Engineer: The target is a HEPN AbiU2-like domain-containing protein from Burkholderiales: MASFDEVGFLSDDLEGWQTAARELFAGPFEFAGRANEMGMRMRKAFDLNELREEVKWAIAGFVRALGAFQGGILMASRGALPEARALARLCTESVIVTAGLAKVEGTLERLREDDAAHDLGVCNRVLELNGNDAGDERLEIFRRRKAEIEAQYDRPRSLKLATLAHESDLTLLYELSYRFTSGNGAHATLGAFVRHMREGIDGEPDAYFFGPDTSDMASTLLCANAAAIHLINLAVDSMGLGEFNAERGDLTLHWNILRPDLEAASAAEGLD

The starting nanobody, numbered sequentially like the target, is: EVQLVESGGGLVQAGGSLRLSCVASGITSRLQHAAWYRQPPGNERDWVATINKGNALYADSVKGRFTVSRDNAKNTLYLQMNSLEPEDTATYYCWDQERDIWGQGTLVTVSS

A model of the two together, with the target as the first chain:
Amino acid sequence: MASFDEVGFLSDDLEGWQTAARELFAGPFEFAGRANEMGMRMRKAFDLNELREEVKWAIAGFVRALGAFQGGILMASRGALPEARALARLCTESVIVTAGLAKVEGTLERLREDDAAHDLGVCNRVLELNGNDAGDERLEIFRRRKAEIEAQYDRPRSLKLATLAHESDLTLLYELSYRFTSGNGAHATLGAFVRHMREGIDGEPDAYFFGPDTSDMASTLLCANAAAIHLINLAVDSMGLGEFNAERGDLTLHWNILRPDLEAASAAEGLD
Amino acid sequence: EVQLVESGGGLVQAGGSLRLSCVASGITSRLQHAAWYRQPPGNERDWVATINKGNALYADSVKGRFTVSRDNAKNTLYLQMNSLEPEDTATYYCWDQERDIWGQGTLVTVSS
């Protein structure tokens, strides 16, 4: 059996640590379990005969958000906090896009235009790097896609997530996610890297931390669970799952009891 | 150079208590991520308890009986072991997880 020393977070020997961590943070992990079980039942309850295209895409967004949530909780339970935070952010981003699809007229067209803007940039870059060689058959897929985009759009525009969050009444959720990204975020920055470094007596690095960590567990679980409750509320209020309204009410009551303690624990993490 | 020195091991009757200490020297900062492991005779090292910044975590086999704590002023990690059982017989090691440095170990023998 490969140990953590040999294979890291891929090892099987974190089970005891995971049990202990789930007990220490029982409140937020229990809430996550409840939200997840509801989300799993919700995914089966959508009416697949829905004719509105925006709702079909919103259901896909719901499923993507649910998967990112589960990934975040799995990584948090193993003490892989930078990874858990990246997945919690992905969950929040998916919730915001799903909300736009469900609640904001025109979102699907704006997302298609955003995809076109990205694709055009890629096509232009690939063609430039290869000398725009009209005789190179391998480049034809890029030329064809470029032509399709230019036939449809004069100048395709990108969609900012912050704008969509505002339009969907999710600015506070977006701000919560942004706050955690700027501190010990998912991005590859020197600020994120330095948290793994340890200085010796001479001021030079003498160690690089790699292992299960609880230092930012409360803030990580706060971010993930906030995204999850918004996803569930969106499904009930805007995606046709009103049959879950009573259960959602109970979950919301649980969140309102948990949230202040979790926020306080998150704030205390910076003090130690 | 960072060194970890365990102490407090010995022979004790079942049901008894011991307190292990791990003194860190050569450190300019706190032991933020440190742990106790134990190696029973003829077996692999097993995780016992972890201090992870402000949080203490315990293996199921010792939960409720063992307490890990830290004295930041002395750069010392403690393991208070109560209600000892013969199955707790092992060499106990302190581990600085941040620096991947182990102490020499201290033997605990619990007689029945």
């Amino acid at each position: 059996m490969a140990s953590f020393d040999e294979v890291g977070f891929l090892s099987d020997d974190l089970e005891g640590w995971q049990t202990a961590a789930r007990e220490l943070f029982a409140g937020p992990f229990e809430f996550a379990g409840r939200a997840n079980e509801m989300g799993m039942r919700m995914r089966k309850a959508f009416d697949l005969n829905e004719l509105r295209e925006e709702v079909k895409w919103a259901i896909a967004g719901f499923v993507r958000a649910l998967g990112a949530f589960q990934g975040g909780i799995l990584m948090a339970s193993r003490g892989a906090l930078p990874e858990a935070r990246a997945l919690a952010r992905l969950c929040t981003e998916s919730v915001i896009v799903t909300a736009g699809l469900a609640k904001v007229e025109g979102t699907l067209e704006r997302l298609r235009e955003d995809d076109a803007a990205h694709d055009l940039g890629v096509c232009n870059r690939v063609l430039e790097l290869n000398g725009n060689d009209a005789g190179d058959e391998r480049l034809e897929i890029f030329r064809r896609r470029k032509a399709e985009i230019e036939a449809q759009y004069d100048r395709p525009r990108s969609l900012k997530l912050a704008t969509l969050a505002h339009e969907s009444d999710l600015t506070l959720l977006y701000e919560l996610s942004y706050r955690f990204t700027s501190g010990n975020g998912a991005h590859a920055t020197l600020g994120a890297f330095v948290r793994h470094m340890r200085e010796g007596i001479d001021g030079e690095p003498d160690a690089y931390f790699f292992g299960p960590d609880t230092s930012d567990m409360a803030s990580t679980l706060l971010c993930a669970n906030a995204a999850a409750i918004h996803l569930i509320n969106l499904a009930v209020d805007s995606m046709g799952l009103g049959e879950f309204n009573a259960e959602r009410g109970d979950l919301t009551l649980h969140w309102n009891i948990l949230r202040p303690d979790l926020e306080a624990a998150s704030a205390a993490e910076g003090l130690d | 150079e960072v060194q970890l020195v365990e102490s407090g091991g010995g022979l004790v009757q079942a049901g008894g208590s011991l307190r292990l200490s791990c003194v860190a020297s050569g450190i300019t900062s706190r032991l933020q991520h440190a742990a106790w492991y134990r190696q029973p005779p003829g077996n692999e090292r097993d995780w016992v308890a972890t201090i992870n910044k402000g949080n203490a975590l315990y293996a199921d086999s010792v939960k409720g009986r063992f307490t890990v704590s830290r004295d930041n002023a002395k750069n010392t990690l403690y393991l208070q072991m109560n209600s000892l059982e013969p199955e707790d017989t092992a060499t106990y090691y302190c581990w600085d997880q941040e620096r991947d440095i182990w102490g020499q170990g201290t033997l605990v023998t619990v007689s029945s």

Analyst: All structures and changes in binding here are computed, and none has been checked by measurement.

Engineer: What does E98D do in the nanobody's CDR3?

Analyst: Predicted binding is about the same. The shorter acid still lies against target R198 and keeps the salt bridge, so either length seems to serve. E98 stays.

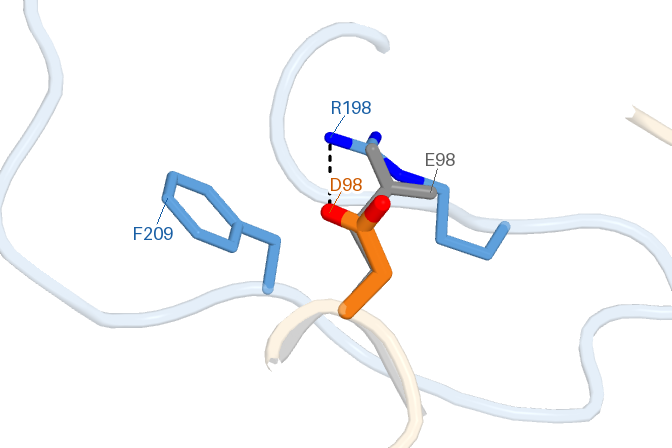
E98D beside target R198 and F209, with the old side chain gray, the new one orange and target residues blue. In every panel, a dashed line is a polar contact in that particular model; the description keeps to bonds found in a majority of the models.

Engineer: What about G26A in CDR1 with L57K in CDR2?

Analyst: Computed binding goes down sharply, and the mutant cannot be placed reliably. G26 only grazes target I201, while L57 sits among target W17, A20, A21, L24 and T214. A charge probably suits that largely nonpolar patch badly, though the edits aren't separated. Neither is kept.

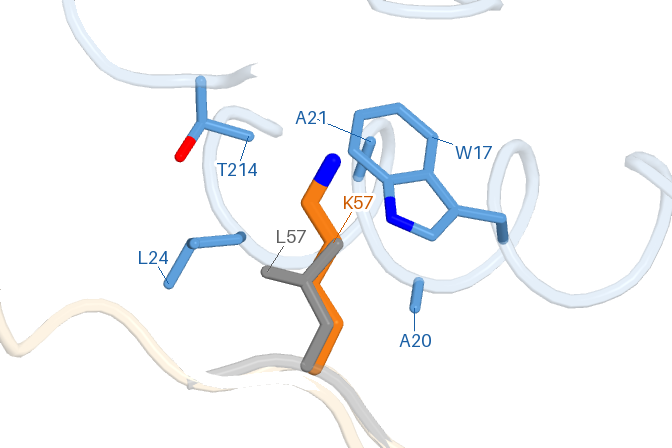
L57K laid onto the earlier design's pose, with target W17, A20, A21, L24 and T214.

Engineer: And L57Y alone?

Analyst: It is a far poorer predicted binder, again with an uncertain pose. The space leucine fills beside target W17 and A20 may not accommodate a long ring with a polar tip. L57 stays.

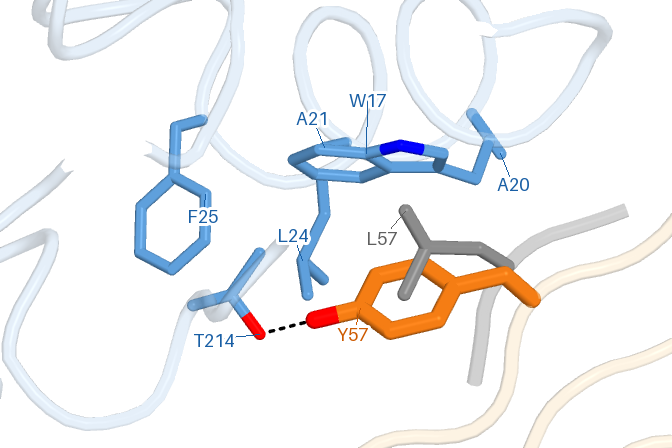
L57Y with target W17, A20, A21, L24, F25 and T214.

Engineer: How does the neighboring Y58V fare?

Analyst: Computed binding hardly moves. Tyrosine and valine both just brush target A20, so there seems little to gain or lose. The starting design remains the current lead.

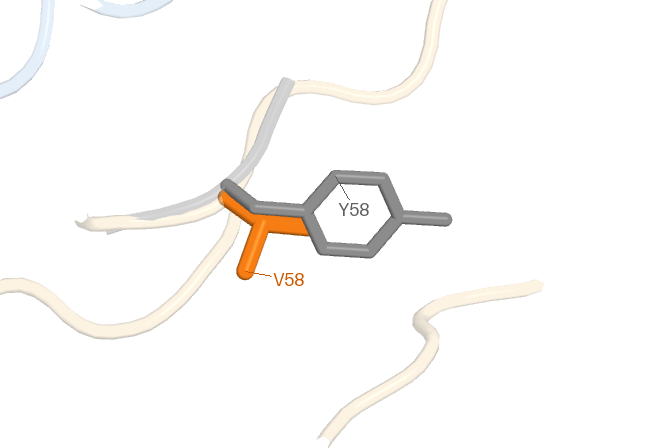
Y58V, with no target residue close enough to draw.

Engineer: What happens with N55M, also in CDR2?

Analyst: Predicted binding is weaker. N55 rests against target L24 and T214 and hydrogen-bonds to T214. Methionine is ill suited to replace that bond, a plausible cause, although the mutant's pose is too uncertain to tell. It is set aside.

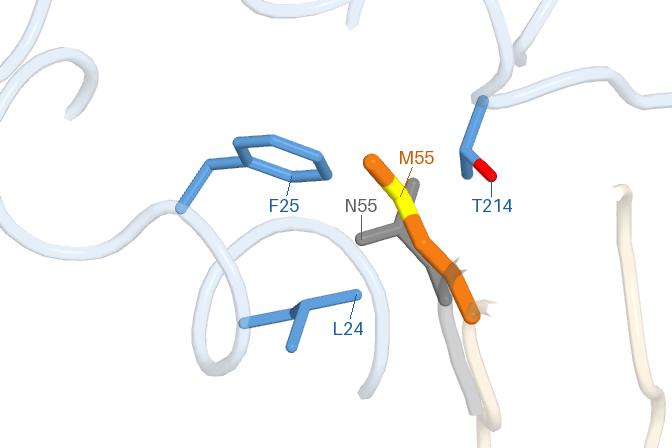
N55M with target L24, F25 and T214.

Engineer: What does T50W do in that loop?

Analyst: Computed binding goes up. Threonine has no lasting contact, whereas tryptophan reaches target W17 and P212, probably filling empty space with a broad nonpolar face. Binder H33 also settles against target D213, while binder L57 loses touch with target L24 and T214. This becomes the current lead.

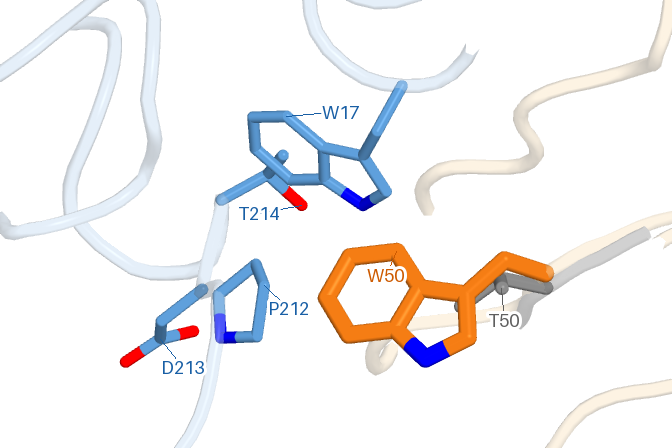
T50W with target W17, P212, D213 and T214.

Engineer: Suppose H33N in CDR1 comes with W50T, N52D and K53R in CDR2?

Analyst: The mutant is predicted to bind about as well as the current lead. It gives up the tryptophan's packing and H33's hydrogen bond to target D213. Binder D52 still bonds to target T214 but sits near the like-charged D213. Binder R53 gains a salt bridge to target D216 and a bond to the E269 backbone, while approaching the positive R195. Gains and losses may cancel, and none of these edits is kept.

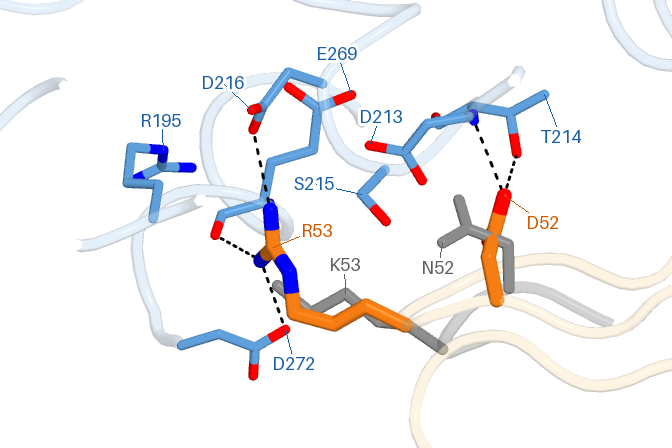
N52D and K53R with target R195, D213, T214, S215, D216, E269 and D272.

Engineer: What about T28N, G54R, N55H and Q97Y, spread across the CDRs?

Analyst: That gives a better predicted binder. Where glycine had no steady partner, R54 forms a salt bridge with target D272 and a hydrogen bond to the A268 backbone. Y97 extends glutamine's contact with target F209 to F4, G211 and P212. H55 keeps a hydrogen bond to target T214, and N28 still touches target I201. Some packing by binder H33, W50 and N52 is lost or shifted. No edit can take sole credit, and all four enter the current lead.

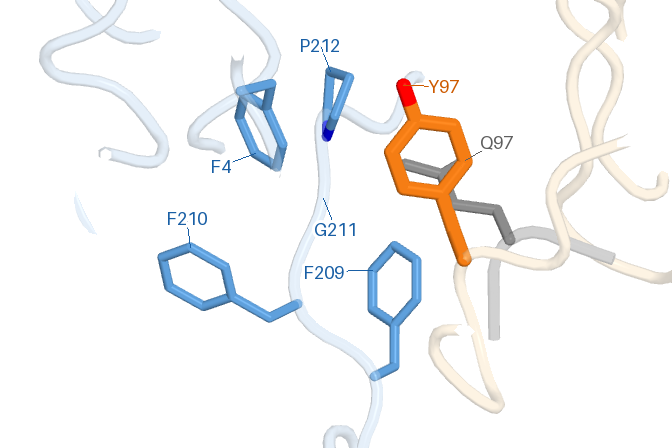
Q97Y with target F4, F209, F210, G211 and P212.

Engineer: And R30I in CDR1 with N52E?

Analyst: Computed binding goes down. R30 only skims target E199, and isoleucine finds no partner. N52 hydrogen-bonds to target D213 and T214. Glutamate bonds to target W17 and T214 but brings a negative charge beside D213, and binder W50 loses contact with D213 and T214. I suspect the glutamate, though the pair can't prove it. Both are dropped.

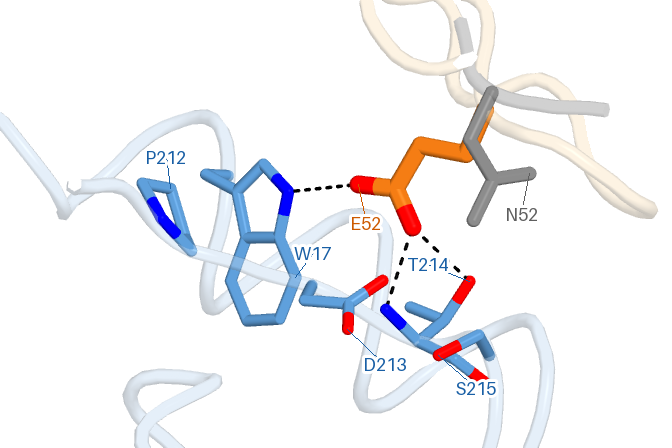
N52E with target W17, P212, D213, T214 and S215.

Engineer: What does N28G do in CDR1?

Analyst: Predicted binding is essentially unchanged. Asparagine's contact with target I201 gives way to a faint one with D206, suggesting that this side chain contributes little. N28 stays.

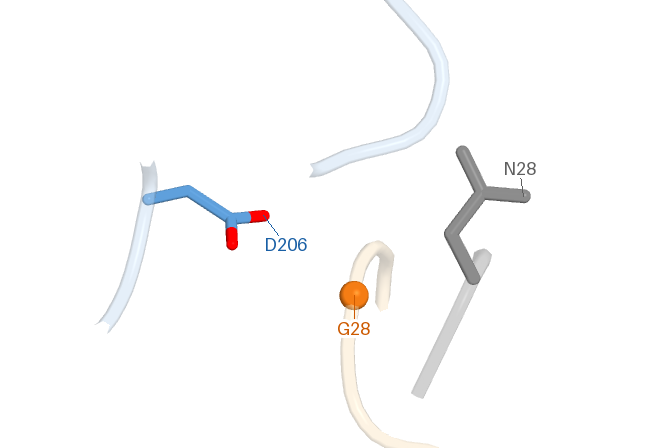
N28G near target D206, with the old binder laid onto the new pose.

Engineer: How about R30I by itself?

Analyst: Computed binding holds level, so the current lead stands. The glancing contact with target E199 seems dispensable, which points to N52E as the trouble in the earlier pair.

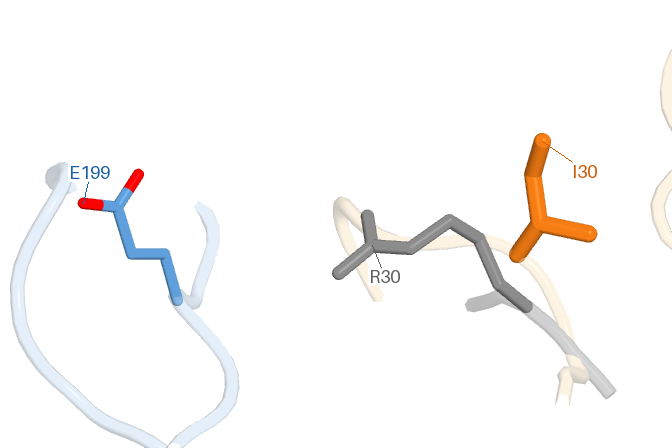
R30I with target E199.

Engineer: What comes of L57I with Y97F?

Analyst: The mutant is predicted to bind worse and isn't kept. Both residues retain their predecessors' target neighbors, and binder H33 even gains contacts with target P212 and D213, so the contacts don't explain it. Isoleucine's branching or the missing hydroxyl could matter.

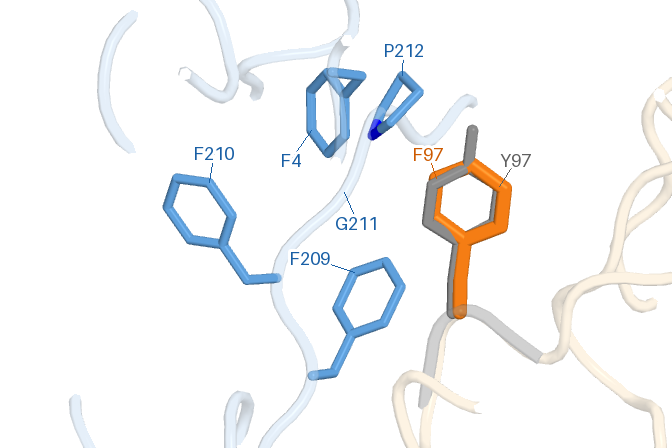
Y97F with target F4, F209, F210, G211 and P212.

Engineer: And R30N, R54H, Y97L and E98A together?

Analyst: Predicted binding is weaker. Binder H54 hydrogen-bonds to target D272 but lacks arginine's salt bridge. A98 still touches target R198 and F209, also without a salt bridge. L97 reaches only target F209, and N30 has no steady partner. New contacts from binder Q32 and H33 to target R198 evidently don't compensate. The current lead is unchanged.

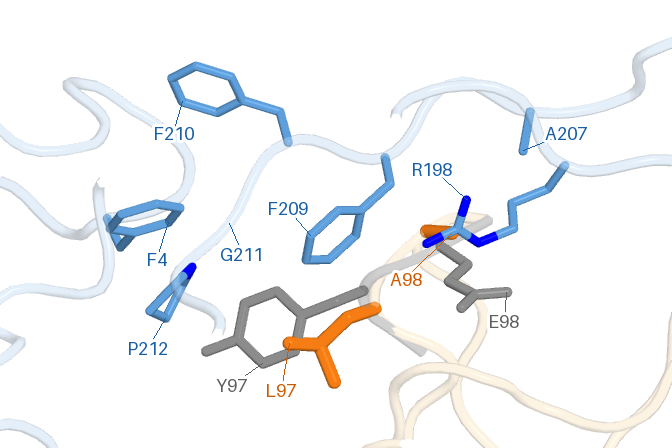
E98A and Y97L with target F4, R198, A207, F209, F210, G211 and P212.

Engineer: What does Y97L do alone?

Analyst: It is about as good a predicted binder as the current lead. Leucine keeps target F209 while losing F4, G211 and P212, and binder W47 gains contact with target A20. Covering F209 may be enough. That shifts suspicion toward the lost salt bridges in the previous mutant and L57I in the one before. Y97 stays.

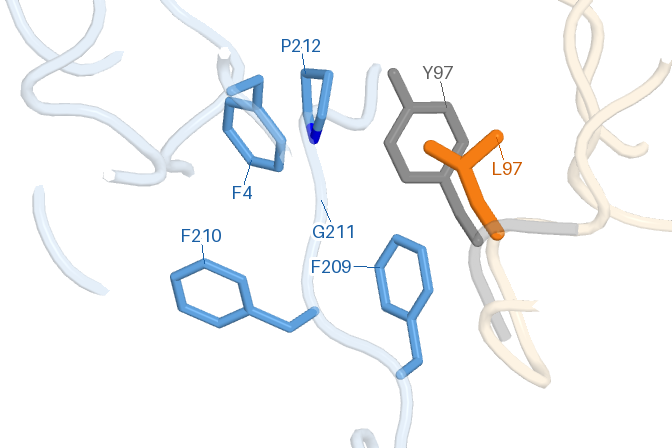
Y97L with target F4, F209, F210, G211 and P212.

Engineer: What about Q32Y in CDR1 with D100S in CDR3?

Analyst: Predicted binding is stronger. Q32 barely reaches target R198, and neither D100 nor either new residue contacts the target steadily, so direct contacts don't explain it. Elsewhere, binder W50 meets target P212, and binder Y97 forms a backbone-to-backbone hydrogen bond with target F210. The edits may act through loop shape. Both join the current lead.

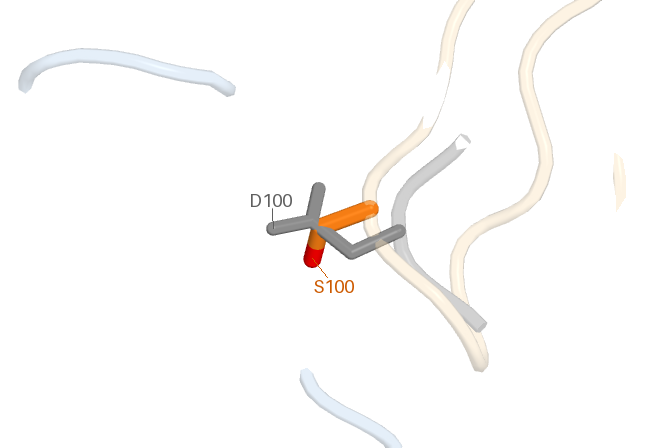
D100S, with no target residue close enough to draw.

Engineer: How does Y97A fare?

Analyst: It is a poorer predicted binder. Alanine only grazes target F209 and F210, losing tyrosine's broad packing and backbone bond. Binder W50 also loses target P212, and binder E98 its backbone bond to target Y208, although binder W95 picks up target F4. Given leucine's result, this position seems to need some bulk, not necessarily a ring. Tyrosine stays.

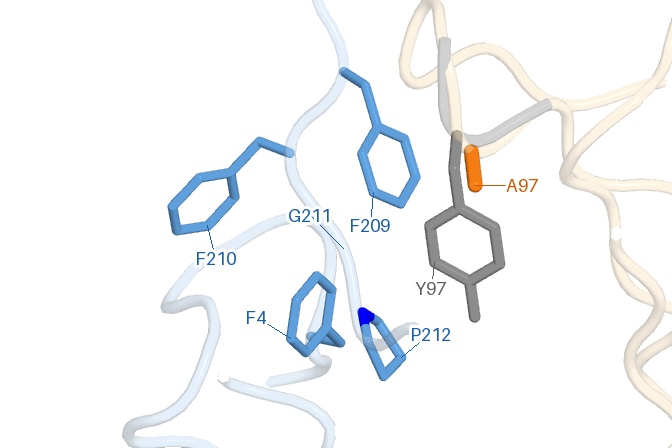
Y97A with target F4, F209, F210, G211 and P212.

Engineer: And H55L in CDR2?

Analyst: Computed binding goes down steeply, so histidine stays. It lies against target L24 and T214 and hydrogen-bonds to T214, whereas leucine only brushes those residues and F25. Asparagine and histidine make that bond, and both nonpolar replacements fare worse, so a polar partner for T214 appears important.

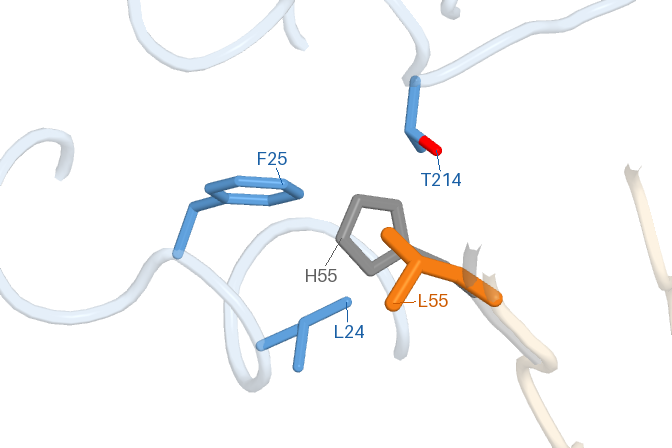
H55L with target L24, F25 and T214.

Engineer: Which design comes out best overall?

Analyst: The current lead, carrying T28N, Q32Y, T50W, G54R, N55H, Q97Y and D100S. It is predicted to bind far better than the start, with a confidently modelled interface: EVQLVESGGGLVQAGGSLRLSCVASGINSRLYHAAWYRQPPGNERDWVAWINKRHALYADSVKGRFTVSRDNAKNTLYLQMNSLEPEDTATYYCWDYERSIWGQGTLVTVSS

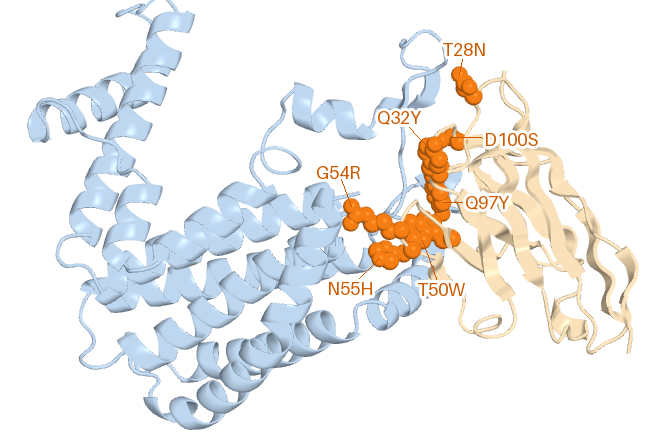
The whole final complex, target pale blue and binder pale orange, with side chains that differ from the start as orange spheres.

Engineer: What does this target want from a binder?

Analyst: The predictions favor nonpolar packing combined with well-placed polar groups. Binder W50 covers target W17 and P212, L57 fits the helical patch of W17, A20, A21 and L24, and position 97 needs a sizable side chain, such as tyrosine or leucine, against target F209. The target's D213 and T214 suit hydrogen-bonding partners at binder positions 33, 52 and 55. An acid at binder 98 pairs with target R198, and arginine at 54 with target D272, though neither salt bridge's value is isolated. Binder positions 28, 30 and 58 look tolerant.

The predictions disfavor methionine or leucine at binder 55, tyrosine at 57 and alanine at 97. On less direct evidence, they also argue against lysine or isoleucine at 57 and glutamate at 52.